# Side-chain replacements in a nanobody against VP5

Target, VP5: MNVFVYSMRDIKSDFMAPTYSSNDAVAMRNFESAIEQSHDVLFTHRSDFQLFRIGSFDTDTGVLTPEKLPVLIKDGKDVVG

Starting nanobody (both chains are numbered sequentially): EVQLVESGGGLVQAGGSLRLSCAASGFTVSNYGMGWYRQAPGKQRVVVASILSPDLTVYANSVKGRFTISRDNAKNTVYLQMNSLKPEDTAVYYCARWGVSRGVLAISWGQGTQVTVSS

Predicted starting complex, target first:
Amino acid sequence: MNVFVYSMRDIKSDFMAPTYSSNDAVAMRNFESAIEQSHDVLFTHRSDFQLFRIGSFDTDTGVLTPEKLPVLIKDGKDVVG
Amino acid sequence: EVQLVESGGGLVQAGGSLRLSCAASGFTVSNYGMGWYRQAPGKQRVVVASILSPDLTVYANSVKGRFTISRDNAKNTVYLQMNSLKPEDTAVYYCARWGVSRGVLAISWGQGTQVTVSS
């Protein structure tokens, strides 16, 4: 089984510590919820934040496979709410 | 700066136990996926154990049931408990942090600690 590895990017700064989700849809929902529930710049400056998938992790073997390039999953500017 | 310092390696007889420690600085271990890798002479470095969250630990088949990865967040330290050691466990063991650099997964490594299992 795979879990996927994600990183949120602040376009004014850098990529944040990785997170893990079972698929892109779950990661996207979590990103959208984090924006909607934030009390800080993540809510007010959502267009500065982007969610990327950066790799995968095999939960049976422990093998980590990086993406060659980050894959954009959701742009904060497209989060309504 | 990110630093990973392994300790606890040594010489042990087959069937014995060792506990490796990885003291981390420059980041909080609970925010990152962490792992233990090993490299035997002439072989490539391979993952042995990983911890992504309190509820998600993964082991290589060759060590399942014998090795346990854990962490102590108060000490910012990751451990590898190695039981029922075999000569094939002989390797340099490395602590690893799974980070990101410029959008790409980037593994930070410790200097390694030698484990030698004699028959």
């Amino acid at each position: 089984m795979n879990v996927f590895v994600y990183s949120m990017r602040d376009i004014k700064s850098d990529f944040m510590a990785p997170t893990y989700s079972s698929n892109d849809a779950v990661a996207m929902r979590n990103f959208e919820s984090a924006i909607e529930q934030s009390h800080d710049v993540l809510f007010t400056h959502r267009s500065d934040f982007q969610l990327f998938r950066i790799g995968s992790f095999d939960t049976d073997t422990g093998v980590l496979t990086p993406e060659k390039l980050p894959v954009l999953i959701k742009d904060g500017k497209d989060v309504v709410g | 700066e990110v630093q990973l310092v392994e300790s606890g390696g040594g010489l042990v007889q087959a069937g014995g136990s060792l506990r490796l420690s990885c003291a981390a600085s420059g980041f909080t271990v609970s925010n990152y996926g962490m792992g233990w890798y090993r490299q035997a002479p002439g072989k490539q470095r391979v993952v042995v154990a990983s911890i992504l969250s309190p509820d998600l630990t993964v082991y290589a088949n060759s060590v399942k049931g014998r090795f346990t990865i854990s962490r102590d967040n108060a000490k910012n330290t990751v451990y590898l408990q190695m039981n029922s050691l075999k000569p094939e466990d002989t390797a340099v063991y490395y602590c690893a942090r799974w980070g990101v650099s410029r959008g790409v997964l980037a593994i930070s490594w410790g200097q390694g600690t030698q484990v030698t299992v004699s028959s």

Every structure and binding outcome here comes from prediction, and none from measurement.

## Trial 1: Y to I at position 59, G to D at position 99

With these two binder replacements, predicted affinity decreases sharply from the starting design, which remains the incumbent. Binder Y59 only grazes target D60, and binder G99 grazes target P18. The variant has no reliable pose, and such faint contacts do not show which replacement is responsible.

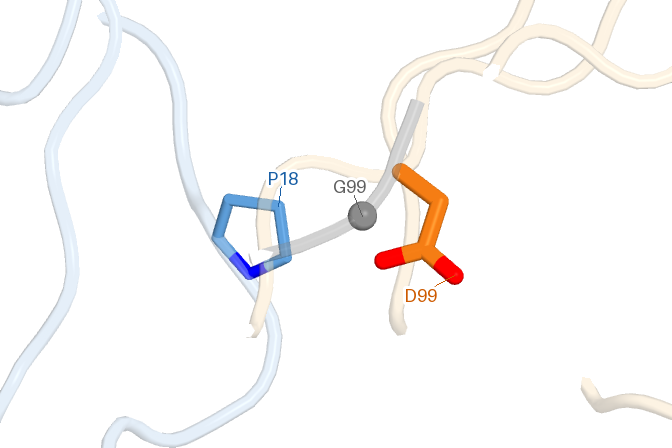
G to D at position 99 near target P18, with the old side chain gray, the new one orange and target residues blue. In every panel, a dashed line is a polar contact in that particular model; the text goes by what most predictions agree on, which may be fewer bonds.

## Trial 2: L to P at position 105

The calculation strongly disfavors this replacement. L105, in the binder's CDR3 loop, rests against a nonpolar patch formed by target I54, L64 and P66. The proline variant cannot be placed with confidence, perhaps because proline reaches less far and constrains the backbone.

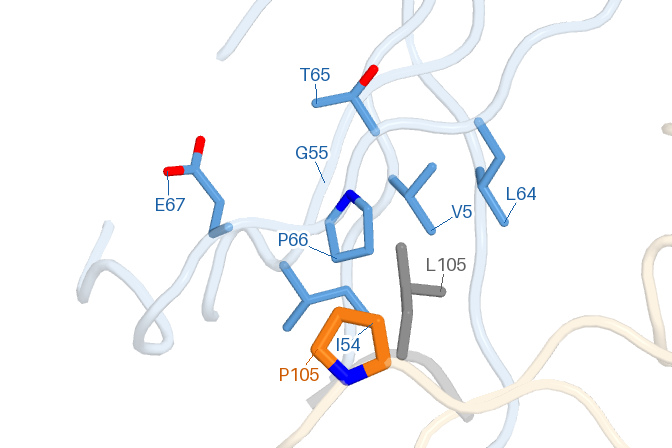
L to P at position 105, overlaid on the incumbent's pose near target I54, L64 and P66.

## Trial 3: D to T at position 55, I to D at position 107

This pair underperforms in silico by a wide margin. Binder D55 has no consistent target contact, while binder I107 brushes target L64. No dependable pose emerges for the variant. A charge near that leucine may be costly, but neither replacement is tested alone.

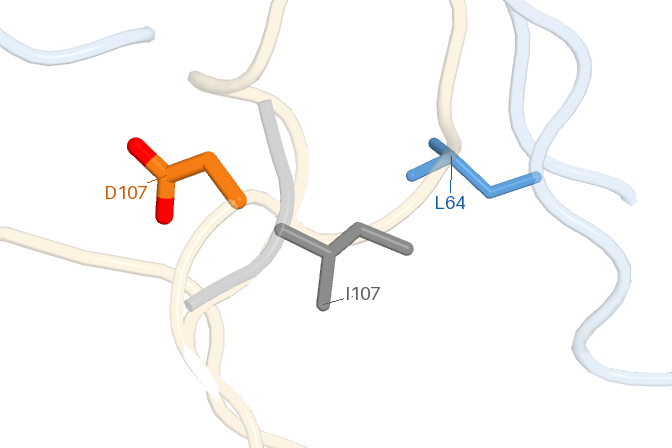
I to D at position 107, overlaid on the incumbent's pose beside target L64.

## Trial 4: G to A at position 99, R to S at position 102

The variant is expected to be a much weaker binder. Both CDR3 residues make only glancing contact, G99 with target P18 and R102 with target F15, yet replacing them leaves the pose uncertain. The loop's shape may matter more here than its direct contacts.

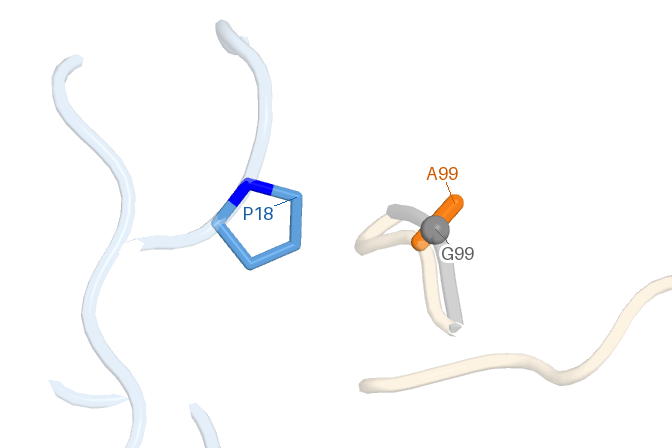
G to A at position 99, overlaid on the incumbent's pose beside target P18.

## Trial 5: G to Y at position 103

Predicted affinity decreases steeply. Binder G103 lies just within reach of target F15, I54 and P70, and tyrosine leaves no convincing pose. There may be too little room for a large side chain, or the loop may need backbone angles that suit glycine.

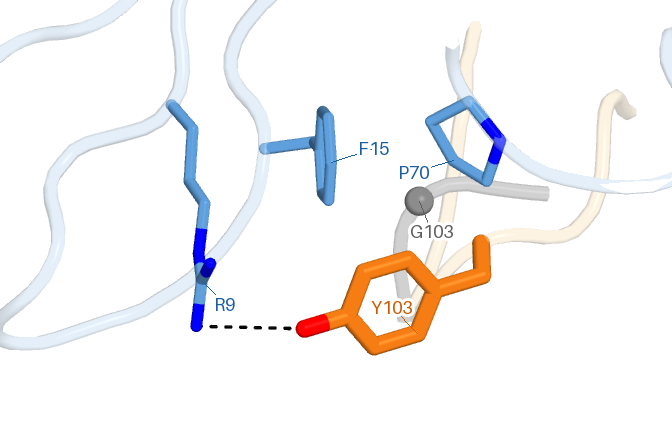
G to Y at position 103, with target R9, F15 and P70.

## Trial 6: Y to F at position 32, G to E at position 103

Together, these replacements are heavily disfavored by the calculation. Binder Y32, in CDR1, lies against target A17 and P18, whereas the variant cannot be reliably positioned. Phenylalanine keeps the aromatic ring, so losing G103 is the likelier cause given trial 5, though both could contribute.

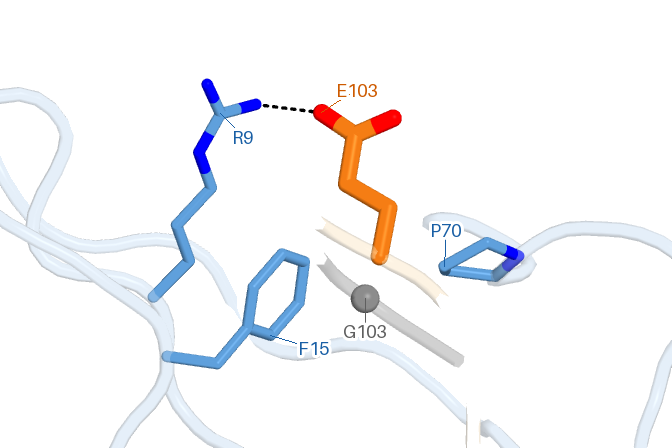
G to E at position 103, with target R9, F15 and P70.

## Trial 7: W to L at position 98, A to G at position 106

This variant outperforms the incumbent in silico, and both replacements are carried forward. Binder W98 contacts target F57 and L64. The smaller L98 keeps only F57, while binder G106 now skims L64, where alanine had no steady contact.

Elsewhere, binder Y37 settles against target G62 and hydrogen-bonds to its backbone, and binder V47 forms a backbone hydrogen bond with target T61. Binder V58 loses its packing with target F57 and G62. Less bulk in CDR3 may let the framework sit differently, but neither replacement can take sole credit.

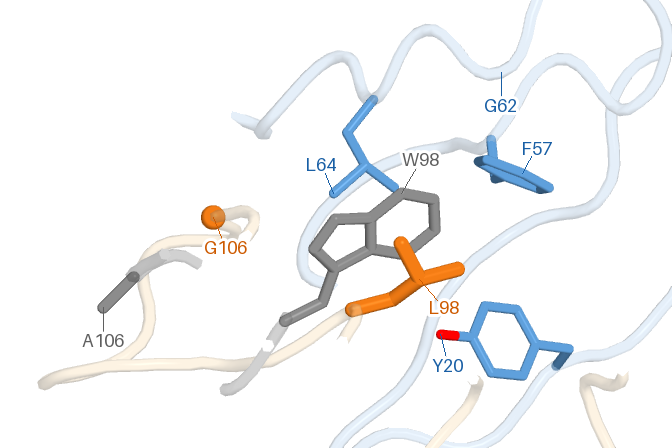
W to L at position 98 and A to G at position 106, with target Y20, F57, G62 and L64.

## Trial 8: N to F at position 31, L to W at position 98

A much weaker binder is expected from this pair. Binder F31, like the asparagine before it, only brushes target A17 and P18. Binder W98 regains target L64, but the framework contacts gained in trial 7 disappear. This fits the idea that tryptophan's bulk alters the seating, although position 31 may share the blame.

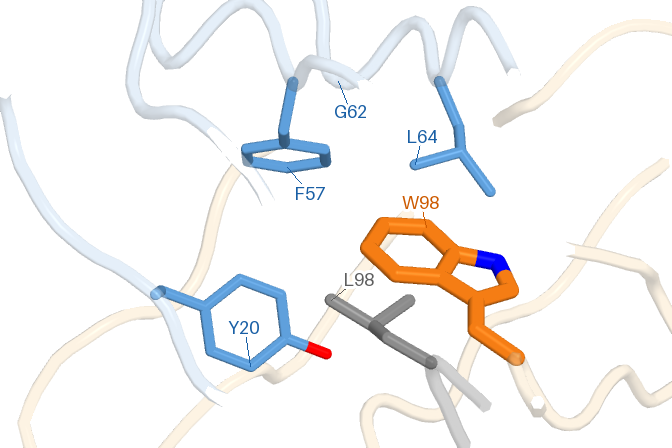
L to W at position 98, with target Y20, F57, G62 and L64.

## Trial 9: L to P at position 105

On the new incumbent, proline again causes a large decrease in predicted affinity. Binder L105 now reaches target V5, I54, G55, L64 and P66. Proline loses V5 and G55, and the hydrogen bond between binder V47 and target T61 also goes. The compact ring appears to underfill the patch.

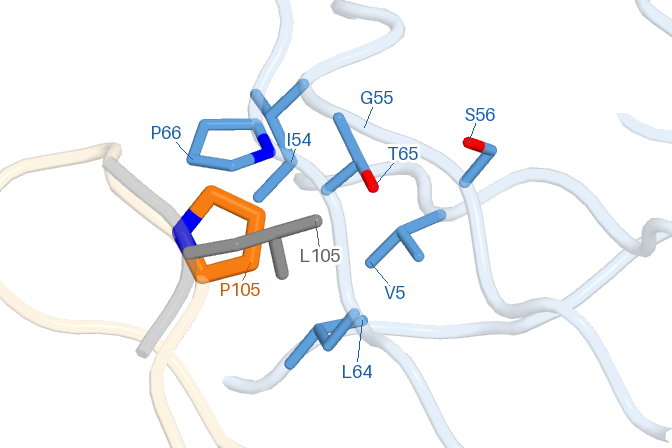
L to P at position 105, with target V5, I54, G55, L64 and P66.

## Trial 10: L to D at position 105

Aspartate badly underperforms in silico and yields no trustworthy pose. It would put a charge among the nonpolar target residues that leucine covers, probably shedding water with little compensation.

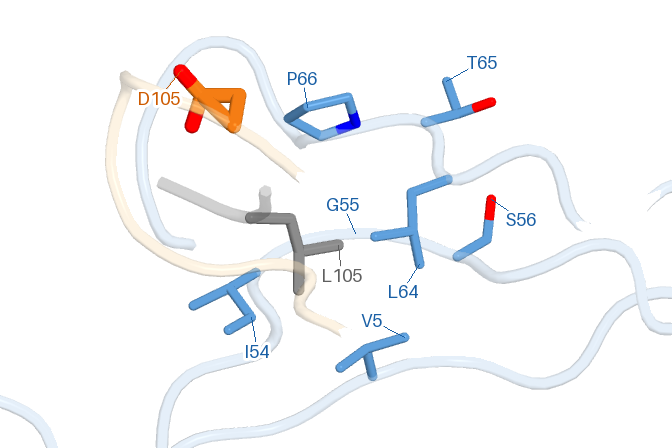
L to D at position 105, overlaid on the incumbent's pose near target V5, I54, L64 and P66.

## Trial 11: G to R at position 99

Arginine is strongly disfavored by the calculation. Binder G99 makes only marginal contact with target P18, yet replacing it alone leaves the pose unresolved. Together with trials 1 and 4, this suggests a need for glycine's small size or flexibility.

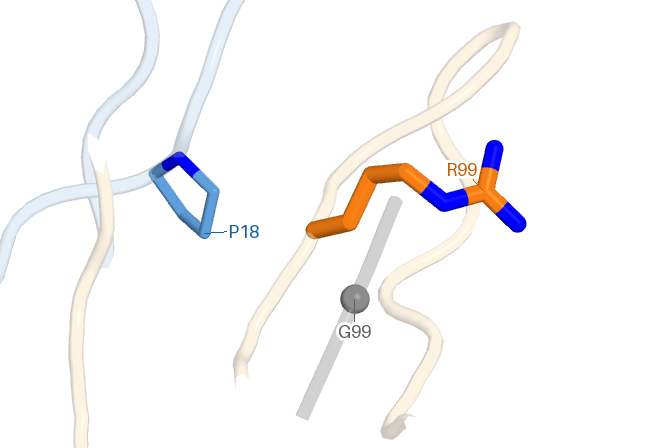
G to R at position 99, beside target P18.

## Trial 12: G to N at position 106

Predicted affinity increases, and this variant becomes the incumbent. Asparagine touches target L64 as lightly as glycine does, but nearby binder V104 gains packing against target P66. The benefit may therefore be indirect, through the conformation of CDR3.

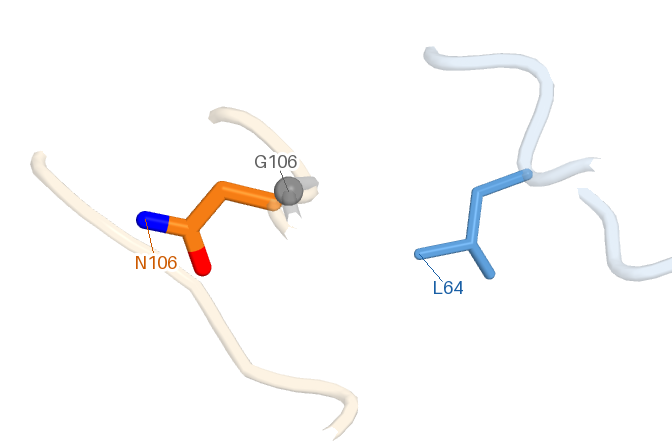
G to N at position 106, beside target L64.

## Trial 13: G to I at position 103

The isoleucine variant is expected to bind far more weakly. Glycine's light contacts with target F15, I54 and P70 give way to an uncertain pose. Even a nonpolar side chain fares poorly beside these nonpolar residues, which again suggests limited space or backbone strain.

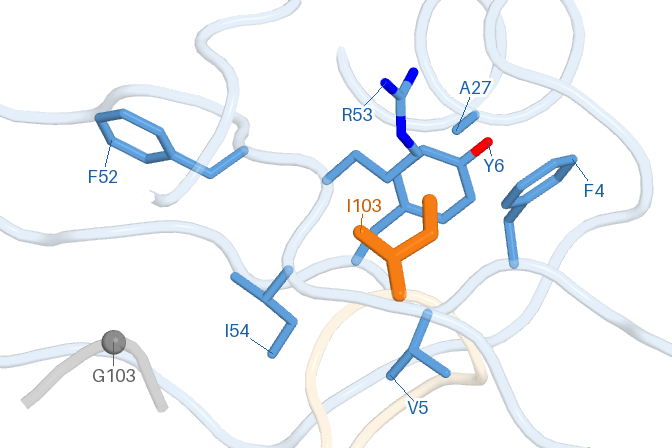
G to I at position 103, overlaid on the incumbent's pose near target V5, F52 and I54.

## Trial 14: L to V at position 105

Valine underperforms in silico, though less severely than proline or aspartate in their trials. It keeps target L64 and P66 but loses V5, I54 and G55. Binder V100 shifts from target F15 and P18 to V5 and P66, binder R102 picks up F15, and binder V104 leaves P66. Valine seems suitably nonpolar but too short.

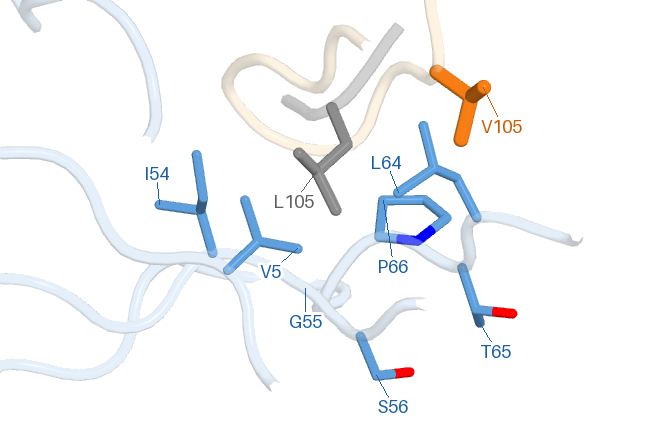
L to V at position 105, with target V5, I54, G55, L64 and P66.

## Trial 15: S to L at position 101, L to I at position 105

The calculation favors this pair, and both replacements join the incumbent. Neither residue at binder position 101 contacts the target steadily. Binder I105 retains target V5, I54, L64 and P66, giving up only G55, consistent with a need for leucine-sized bulk.

Binder V58 regains target F57, and binder K64 hydrogen-bonds to the backbone of target D60. The framework contacts gained in trial 7 are lost, so they appear dispensable. Which replacement drives the improvement is unresolved.

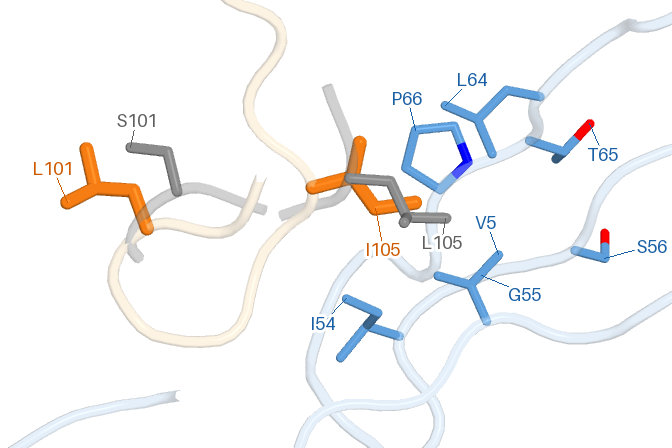
L to I at position 105 and S to L at position 101, with target V5, I54, L64 and P66.

## Trial 16: L to V at position 52, Y to M at position 59

Predicted affinity decreases greatly. In the binder's CDR2, L52 nestles against target Y20 and F57, while Y59 skims target D60 and T61. The variant has no credible pose. Valine may fall short of the aromatic rings, but its effect cannot be separated from methionine's.

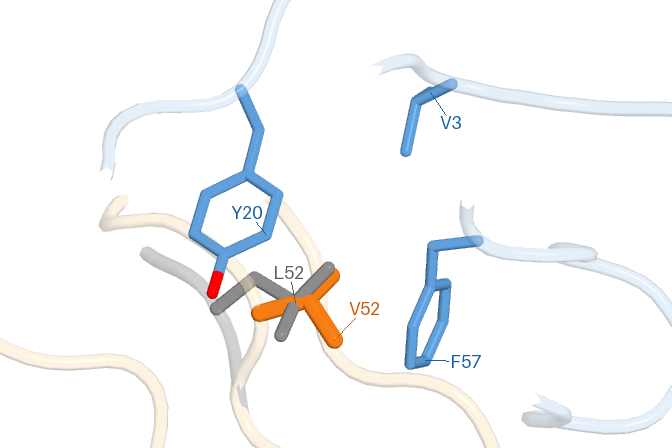
L to V at position 52, overlaid on the incumbent's pose near target V3, Y20 and F57.

## Trial 17: N to T at position 31, L to F at position 56

This variant falls far behind the incumbent in silico. Binder T31 keeps a faint contact with target A17 but loses P18. Binder F56 presses against target Y20, whereas leucine only grazes target V3.

The pose shifts, with binder V46 meeting target G62, and binder V47 gaining target F57 and a backbone hydrogen bond to G62. Meanwhile, binder Y32 leaves target A17 and P18, and binder S50 leaves F57. The new contacts apparently do not repay those lost.

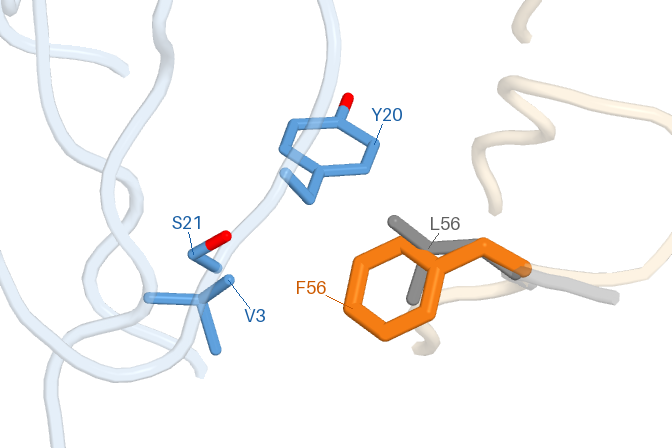
L to F at position 56 near target V3, Y20 and S21, with the incumbent overlaid on the new pose.

## Trial 18: N to F at position 31, G to Q at position 103

The pair is sharply disfavored by the calculation. Binder N31 lightly contacts target A17 and P18, as binder G103 does target F15, I54 and P70, and the variant cannot be placed reliably. Earlier single replacements make position 103 the main suspect.

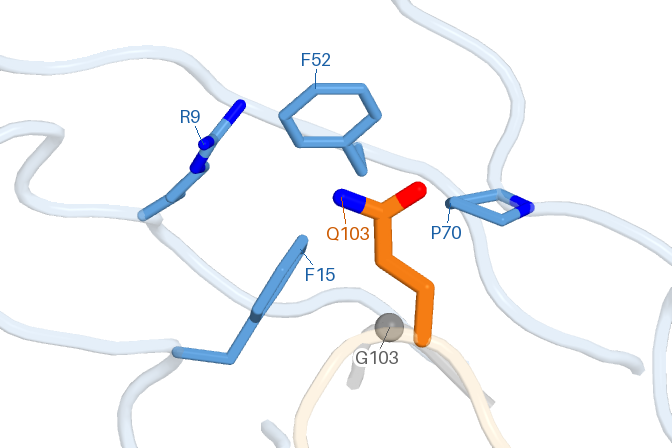
G to Q at position 103, overlaid on the incumbent's pose near target R9, F15, F52 and P70.

## Trial 19: Y to R at position 32, S to I at position 50

A far weaker binder is predicted, so the incumbent stays. Binder Y32 covers target A17 and P18, and binder S50 sits against target F57, while the variant's pose is indeterminate. Arginine removes a flat aromatic surface and isoleucine may crowd F57, so either could be responsible.

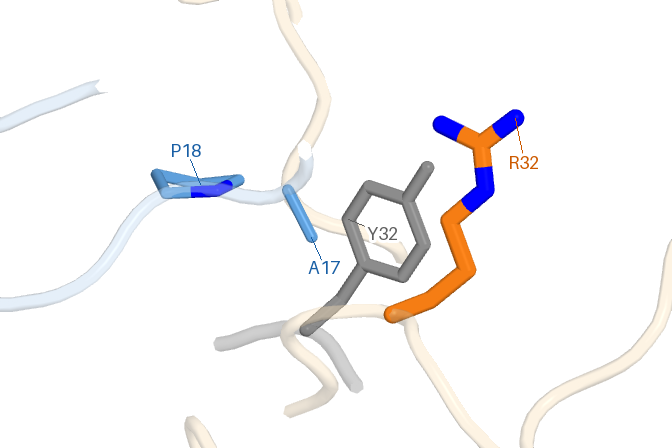
Y to R at position 32, with target A17 and P18.

## The best design and what VP5 wants from a binder

The design from trial 15 ranks best and is expected to be a much stronger binder than the start. It carries W to L at position 98, S to L at position 101, L to I at position 105 and A to N at position 106, and its interface is predicted with confidence.

Final sequence: EVQLVESGGGLVQAGGSLRLSCAASGFTVSNYGMGWYRQAPGKQRVVVASILSPDLTVYANSVKGRFTISRDNAKNTVYLQMNSLKPEDTAVYYCARLGVLRGVINISWGQGTQVTVSS

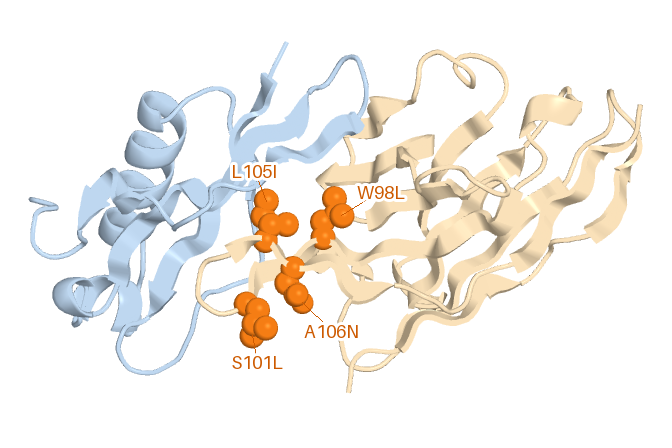
The final complex, with the target pale blue, the binder pale orange and side chains that differ from the start as orange spheres.

The predictions favor a largely nonpolar interface. Binder position 105 suits isoleucine or leucine, long enough to span target V5, I54, L64 and P66, while binder V100 covers target F15, P18 and I54. The aromatic binder Y32 lies on target A17 and P18. The binder's small S50 and aliphatic L52 and V58 surround target F57, with L52 also reaching target Y20. In the framework, V47 meets target G62 and V63, and K64 hydrogen-bonds to the backbone of target D60.

Within CDR3, the predictions favor keeping glycine at positions 99 and 103, asparagine over glycine at 106 and, less certainly, leucine over tryptophan at 98. They disfavor a short, charged or backbone-constraining residue at 105, and variants that gain new contacts while pulling binder Y32 and S50 away from their target partners.